Designing a nanobody against a Brevundimonas mRNA interferase

The target, an mRNA interferase from Brevundimonas or possibly one domain of it, has this sequence: MVQRGEIWWIKLDPTVGHKIRKTRPCVIVSPDAMNRSGASIIVPLTGGGAHRRFRVPASVQDKPGSAAVDQVRTVDHTRLGRRIGEADPRLLREVLAVLREMFED

The binder, a nanobody of 118 residues, starts as: QVQLVESGGGLVQPGGSLRLSCAASGFTFSTAIMNWYRQVPGQGLEWVTSINQYSSTSYADSVKGRFTVSRDNPKSTVSLQMNSLKPEDTGVYYCMADVNILTAERHWGQGTQVTVSS

Predicted complex (target, then binder):
């Protein structure tokens, strides 16, 4: 089952009529009650860009990157590929804090 | 220079077992996500199993309960124990390393043949 804090490969491109799909590693940020319903809210992980607004610096495989909180979106579970692992608890906490900040006022 | 060298393939009867090994060099093995794929004759490349840097594992439904992936970080090797082999498991088995998932840096081995036949 998909759980908050997990990292998954997720298909983010329109799939009909395309031969090549873009998949990206993404952190599941939705609560598990939502995750059980067949859709999840995700935040992509990217290389670079940690200086940008609403980006959280992240270390993935001991390499620098960022969580792109400004690219948060809901995905249907049919777009989930393979589970990669779990996010660092500090990364998850910081991502959630930025999400709360983005929706203030 | 990155290298991934698979070994342990061969001919085995249905119900038999094989253990594949993949020896890695030229990259930081302990943080890589290691994968096994197979090429079945007349079909595309199929994901079989993955093991992440913390030894958390995932399996394709077709091999669950029969195959076990493991890694030995000091020896820079990943292994695939294949039990209860079936003719449909026949194919070329490839080791693949996800060295950096943020940049999609991946490396493939040359493959090892597994043949399950009477």
């Amino acid at each position: 089952m998909v759980q908050r804090g997990e990292i998954w490969w997720i298909k983010l491109d329109p799939t009909v009529g395309h031969k090549i799909r873009k998949t990206r590693p993404c952190v599941i940020v939705s609560p598990d009650a939502m995750n059980r319903s067949g859709a999840s809210i995700i935040v992509p992980l990217t290389g670079g860009g940690a200086h940008r607004r609403f980006r959280v610096p992240a270390s993935v495989q001991d390499k620098p990157g960022s969580a792109a909180v400004d690219q948060v979106r809901t995905v249907d579970h049919t777009r989930l590929g393979r589970r990669i692992g779990e996010a660092d608890p500090r990364l998850l906490r910081e991502v959630l804090a930025v999400l709360r900040e983005m929706f203030e006022d | 220079q990155v290298q991934l060298v698979e070994s342990g393939g061969g001919l085995v009867q249905p119900g038999g077992s094989l253990r594949l090994s993949c020896a890695a060099s030229g990259f930081t093995f302990s943080t890589a996500i290691m994968n096994w794929y197979r090429q079945v004759p007349g079909q595309g490349l199929e994901w079989v199993t993955s093991i992440n840097q913390y030894s958390s594992t995932s399996y394709a439904d077709s091999v669950k309960g029969r195959f076990t992936v493991s890694r030995d970080n000091p020896k820079s090797t990943v292994s695939l124990q294949m039990n209860s082999l079936k003719p449909e498991d026949t194919g070329v088995y490839y080791c693949m390393a996800d060295v950096n998932i943020l940049t999609a840096e991946r490396h493939w081995g040359q493959g090892t043949q597994v043949t399950v036949s009477s």

Numbering runs sequentially along each chain, without an antibody scheme. At the site, the binder's CDR3 loop lays Ile101 against the target's Trp9, Pro25, Val60, Gln61 and Ile84, and Leu102 against Leu45, Thr46, Gly47 and Val60. CDR1 and CDR3 hydrogen-bond to the target's Gln61, while CDR2 and the framework meet its Arg82 to Ile84 stretch.

Every structure and change in binding here is a prediction, with nothing measured. Each candidate makes substitutions in the running best, initially the starting design, and is compared with it.

What do S58G and L102M do together? They are predicted to weaken binding greatly, leaving no reliable model of the complex. The binder's Ser58 only grazes the target's Arg83, whereas Leu102 is well packed. Glycine may loosen CDR2, or flexible methionine may settle less readily than leucine, but the pair cannot separate these possibilities.

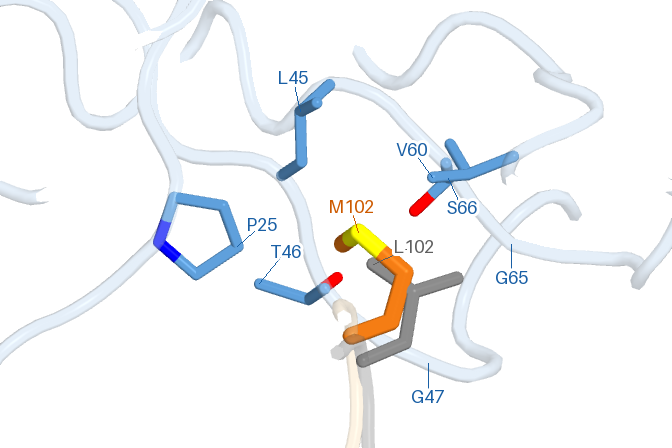
L102M overlaid on the earlier pose near Leu45, Thr46, Gly47 and Val60, with the old side chain gray, the new one orange and target residues blue. In every panel, a dashed line is a polar contact in that particular model; only those that persist from model to model count as bonds in the text.

How does N52S fare with S58E? Predicted binding weakens sharply, and the binder's placement becomes uncertain. Its Asn52 hydrogen-bonds to the backbone of the target's Ile84, which a shorter serine might not reach. Glutamate at 58 could in principle pair with the target's Arg83, but no benefit is evident.

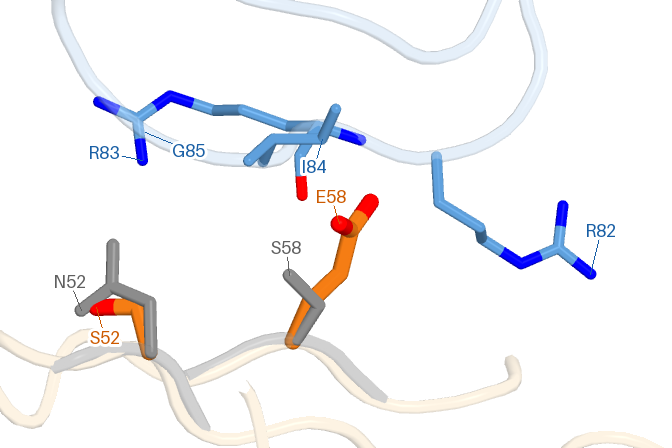
S58E and N52S overlaid on the earlier pose near the target's Arg82, Arg83 and Ile84.

What about I33M with I101Y? This candidate is also predicted to weaken binding greatly, with no trustworthy pose. The binder's Ile33, in CDR1, brushes the target's Gln61 and Ile84. Ile101 sits in a largely hydrophobic patch that may not suit tyrosine's ring and hydroxyl, though either substitution could be responsible.

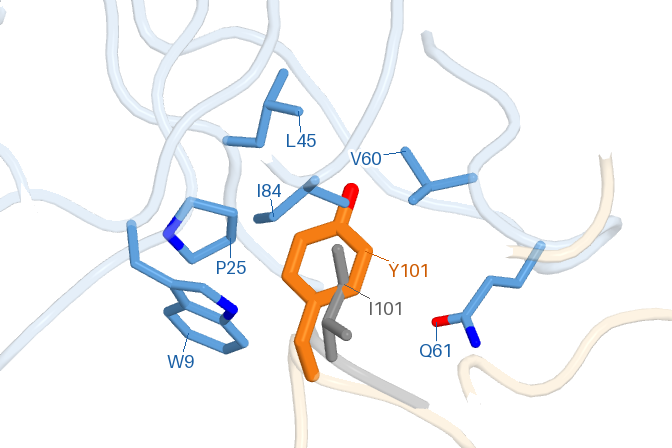
I101Y overlaid on the earlier pose among the target's Trp9, Pro25, Val60 and Ile84.

And Q53N with I101T? The pair is predicted to weaken binding severely, and no dependable complex emerges. The binder's Gln53, in CDR2, has only marginal contact with the target's Gln61. Threonine keeps isoleucine's branching but is smaller and polar, so it may cover the hydrophobic patch poorly, an effect not tested alone.

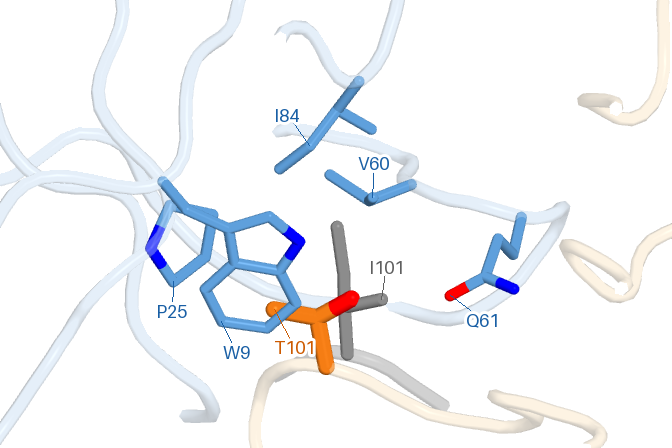
I101T overlaid on the earlier pose among the target's Trp9, Pro25, Val60 and Ile84.

What does N100S do by itself? It is predicted to weaken binding greatly, leaving the pose unresolved. The binder's Asn100 rests against the target's Lys63, a modest contact that hardly explains so large a change. Asparagine may help shape CDR3 so that the next residues can pack.

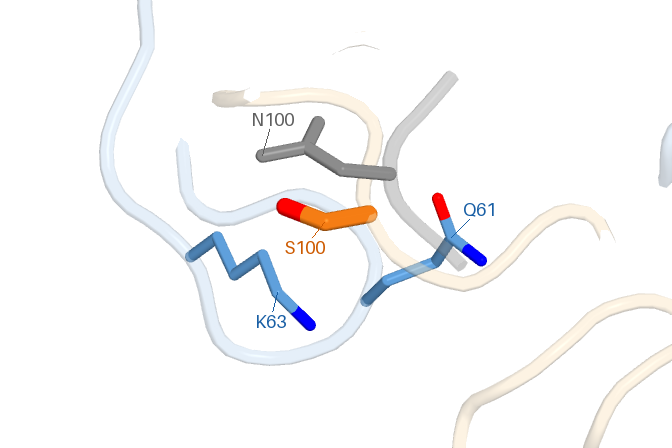
N100S overlaid on the earlier pose beside the target's Gln61 and Lys63.

What follows from N100H and I101R? Binding is predicted to weaken drastically, again without a reliable pose. Histidine puts a ring where asparagine meets the target's Lys63, and arginine brings a long, charged chain to the patch around Trp9 and Val60. Either could plausibly unseat CDR3.

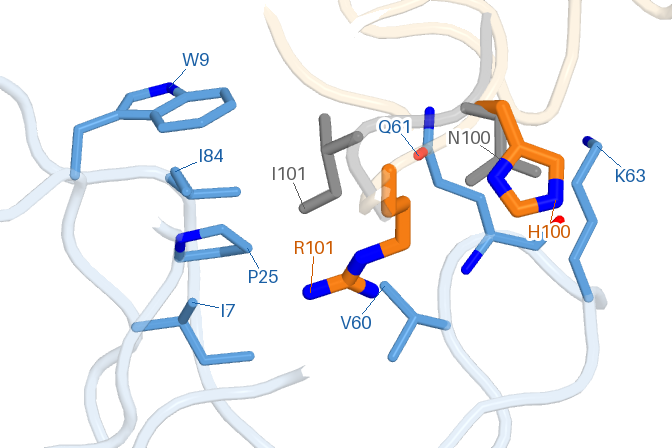
I101R and N100H overlaid on the earlier pose near the target's Trp9, Val60 and Lys63.

How do N100E and I101F compare? They too are predicted to weaken binding greatly, with the arrangement left uncertain. Glutamate might have been expected to attract the target's Lys63, and phenylalanine keeps position 101 hydrophobic. The result suggests that suitable charge and hydrophobicity are not enough if the loop's shape or fit changes.

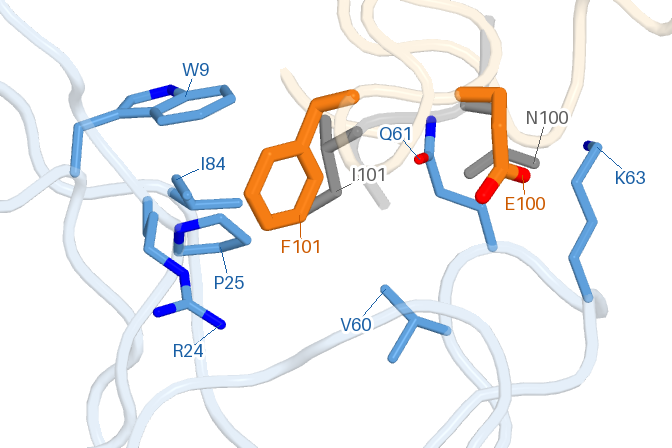
I101F and N100E overlaid on the earlier pose near the target's Trp9, Pro25 and Lys63.

What happens with N52T and S55G in CDR2? A large weakening of binding is predicted, with no convincing pose. The binder's Ser55 has no steady target contact, though glycine could alter the loop. Threonine, like serine, may miss the bond Asn52 makes to the target's Ile84 backbone, but neither is tried alone.

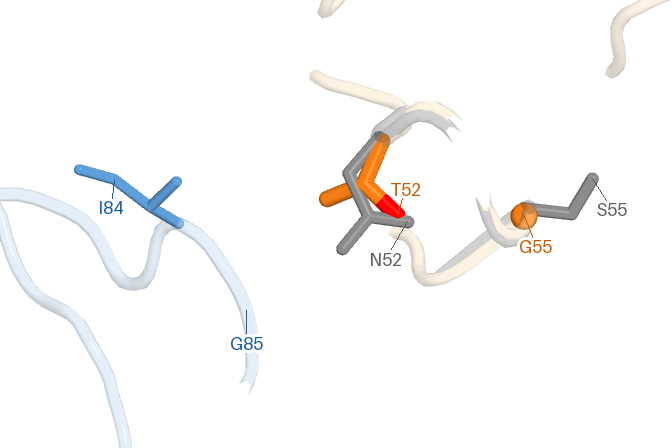
N52T and S55G overlaid on the earlier pose beside the target's Ile84 and Gly85.

What comes of S56V with R106Q? The pair is predicted to strengthen binding and becomes the running best. In CDR2, valine gives up Ser56's hydrogen bond to the target's Arg83 and only skims it. In CDR3, Arg106 grazes the target's Trp9, and glutamine grazes Arg82 as well. Meanwhile Arg82 gains a hydrogen bond from the binder's Asn35 and a salt bridge with its Asp98. Removing a nearby positive charge may let Arg82 settle there, though this candidate does not separate the substitutions.

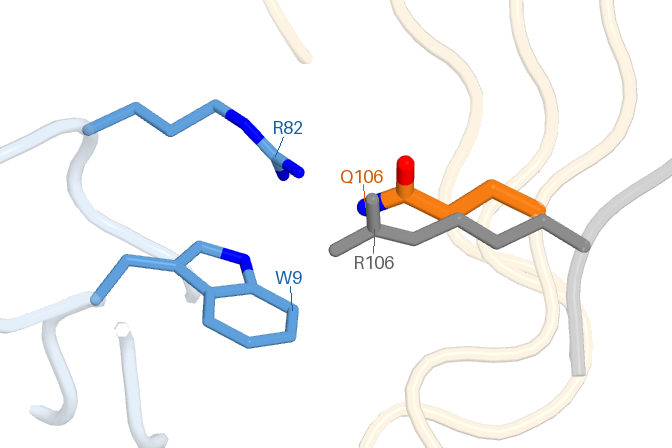
R106Q beside the target's Trp9 and Arg82.

On that new background, what do I33R and L102E do? They are predicted to weaken binding greatly, and no reliable pose remains. Both replace hydrophobic side chains with charged ones, near the target's Gln61 and Ile84 for position 33 and against Leu45 and Val60 for 102. Shielding either charge from water is probably costly.

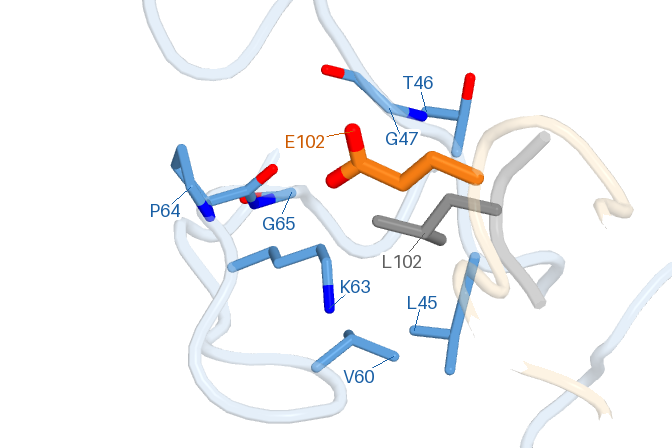
L102E overlaid on the earlier pose near the target's Leu45, Thr46, Gly47 and Val60.

What is the effect of L102F alone? It is predicted to weaken binding, though less drastically, and is not kept. Phenylalanine retains leucine's contacts and also reaches the target's Lys63, Pro64 and Gly65, but the binder's Ile101 stops packing against Gln61. The ring may shift the loop at a cost that its wider reach does not repay here.

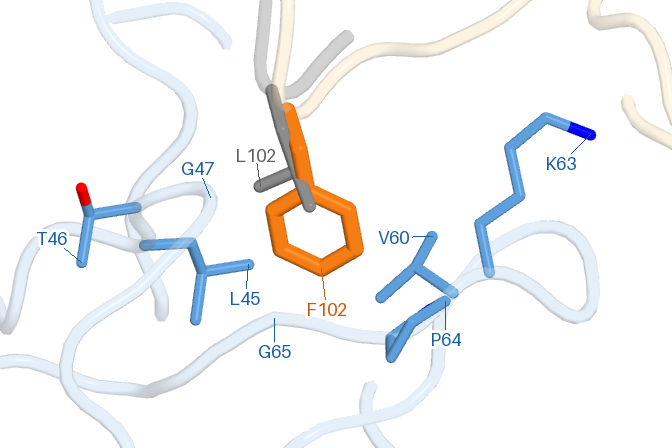
L102F among the target's Leu45, Val60, Lys63, Pro64 and Gly65.

How does I33Y fare? Predicted binding weakens greatly, and the binder cannot be placed with confidence. Ile33's light touch on the target's Gln61 and Ile84 does not explain this. With methionine and arginine also appearing in much weaker candidates, the position may need a compact, branched side chain.

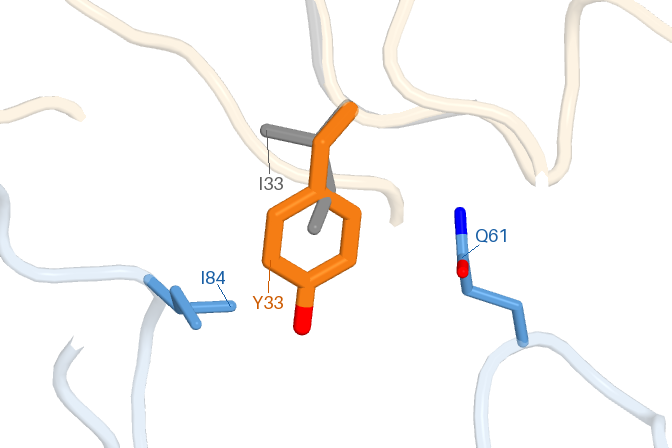
I33Y overlaid on the earlier pose beside the target's Gln61 and Ile84.

What does S58D do near the target's arginines? It is predicted to weaken binding sharply, leaving the pose in doubt. Ser58's faint contact with the target's Arg83 offers little explanation. Glycine, glutamate and aspartate have all accompanied large losses, so serine may support the binder's local structure, although only aspartate is tried alone.

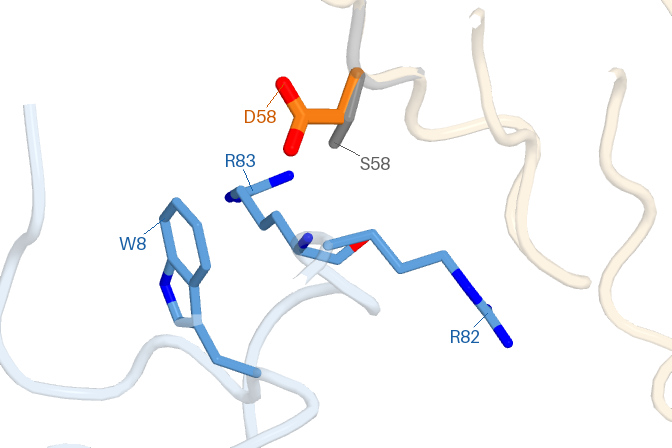
S58D overlaid on the earlier pose near the target's Trp8, Arg82 and Arg83.

What about D98S with I101L? Together they are predicted to weaken binding greatly, with no dependable pose. The binder's Asp98 makes a backbone hydrogen bond to the target's Gln61 and a salt bridge with Arg82, and serine cannot supply that charge. Leucine moves the branch point at 101, which could disturb its packing as well.

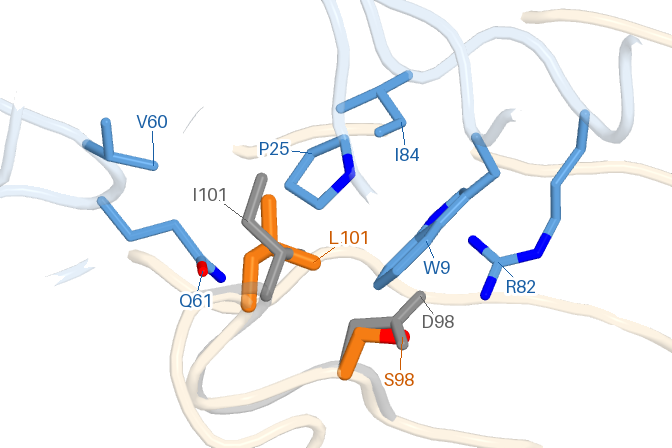
I101L and D98S overlaid on the earlier pose near the target's Trp9, Val60, Gln61 and Arg82.

What happens when L102F is paired with A104Q? This candidate is predicted to strengthen binding and becomes the running best. The binder's Ala104 has no steady contact, whereas glutamine packs against the target's Trp9 and hydrogen-bonds to the Thr23 backbone. Phe102 covers the same surface as when tried alone, plus the target's Ala58 and Ser59. The binder's Ile33 now packs against Gln61, while its Ile101 loses that packing and its Thr31 leaves Asp62. Since L102F alone is unfavorable, A104Q makes the difference, perhaps by anchoring CDR3 so the ring seats better. Whether it would help as much beside leucine is untested.

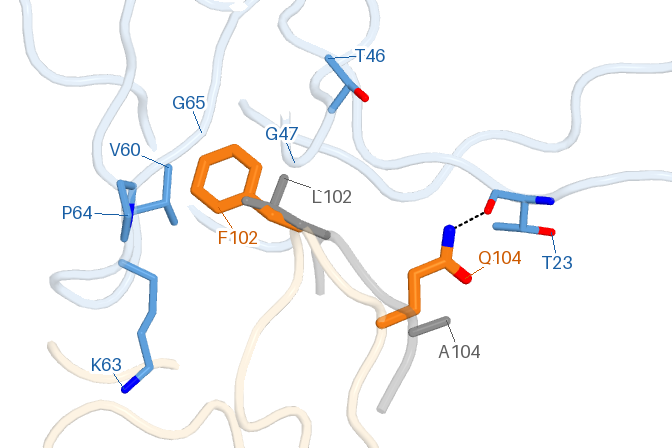
L102F and A104Q with the target's Thr23, Thr46, Val60, Lys63 and Pro64.

What does the reversal V56S do? It is predicted to strengthen binding, and is carried forward. Where valine only skims the target's Arg83, serine's hydroxyl restores the hydrogen bond. This suggests that the earlier gain came from R106Q despite the valine, although the background has since changed.

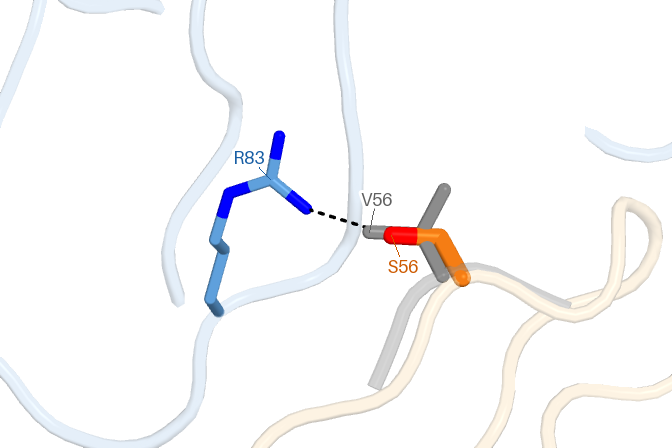
V56S beside the target's Arg83.

How do D98E and Q104G fare together? They are predicted to weaken binding greatly. Glutamate at 98 keeps the links to the target's Gln61 and Arg82 and adds packing and a hydrogen bond with Trp9. Glycine at 104, however, gives up glutamine's hold on Trp9 and Thr23. The binder's Phe102 also loses Ala58 and Ser59, and its Ile33 stops packing against Gln61. This fits an anchoring role for Gln104, though the longer acid may contribute to the loss.

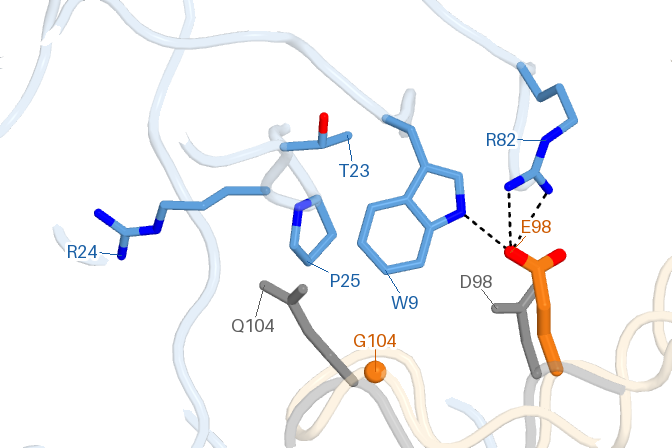
D98E and Q104G near the target's Trp9, Thr23 and Arg82.

The best design overall is the V56S candidate, which differs from the start by L102F, A104Q and R106Q. It is predicted to bind far more strongly than the starting design, with a confidently modelled interface. Its sequence is: QVQLVESGGGLVQPGGSLRLSCAASGFTFSTAIMNWYRQVPGQGLEWVTSINQYSSTSYADSVKGRFTVSRDNPKSTVSLQMNSLKPEDTGVYYCMADVNIFTQEQHWGQGTQVTVSS

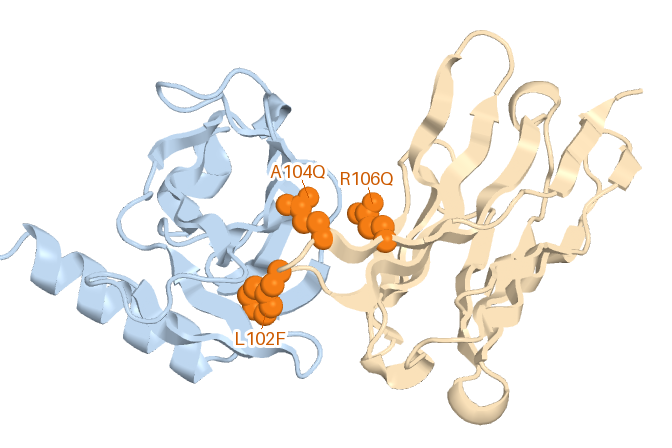
The final complex, with the target pale blue, the binder pale orange and side chains that differ from the start as orange spheres.

For this target, the predictions favor a closely fitted CDR3. They keep the binder's branched, hydrophobic Ile101 against the target's Trp9, Pro25, Val60 and Ile84, although every replacement came with another substitution. They favor an aromatic Phe102 over the surface around the target's Leu45, Val60 and Pro64, provided Gln104 is there to reach Trp9 and the Thr23 backbone.

Around that core, they favor precise polar partners. The target's Arg82 takes a salt bridge from the binder's Asp98, hydrogen bonds from Asn35 and Tyr37, and packing from Trp47, apparently helped by a neutral residue at 106. The target's Arg83 prefers the hydroxyl of Ser56, and its Ile84 backbone bonds to Asn52. The backbones of the binder's Thr31, Asp98 and Ile101 hold the target's Gln61.

The predictions argue against replacing the binder's Ile33, Ser58 or Asn100, however modest their starting contacts look. They give no support to charges at 101 or 102, or to adding an acid simply because the target has a basic residue nearby. Nor do they reward wider contact as such, since a larger side chain may need the rest of the loop to support it.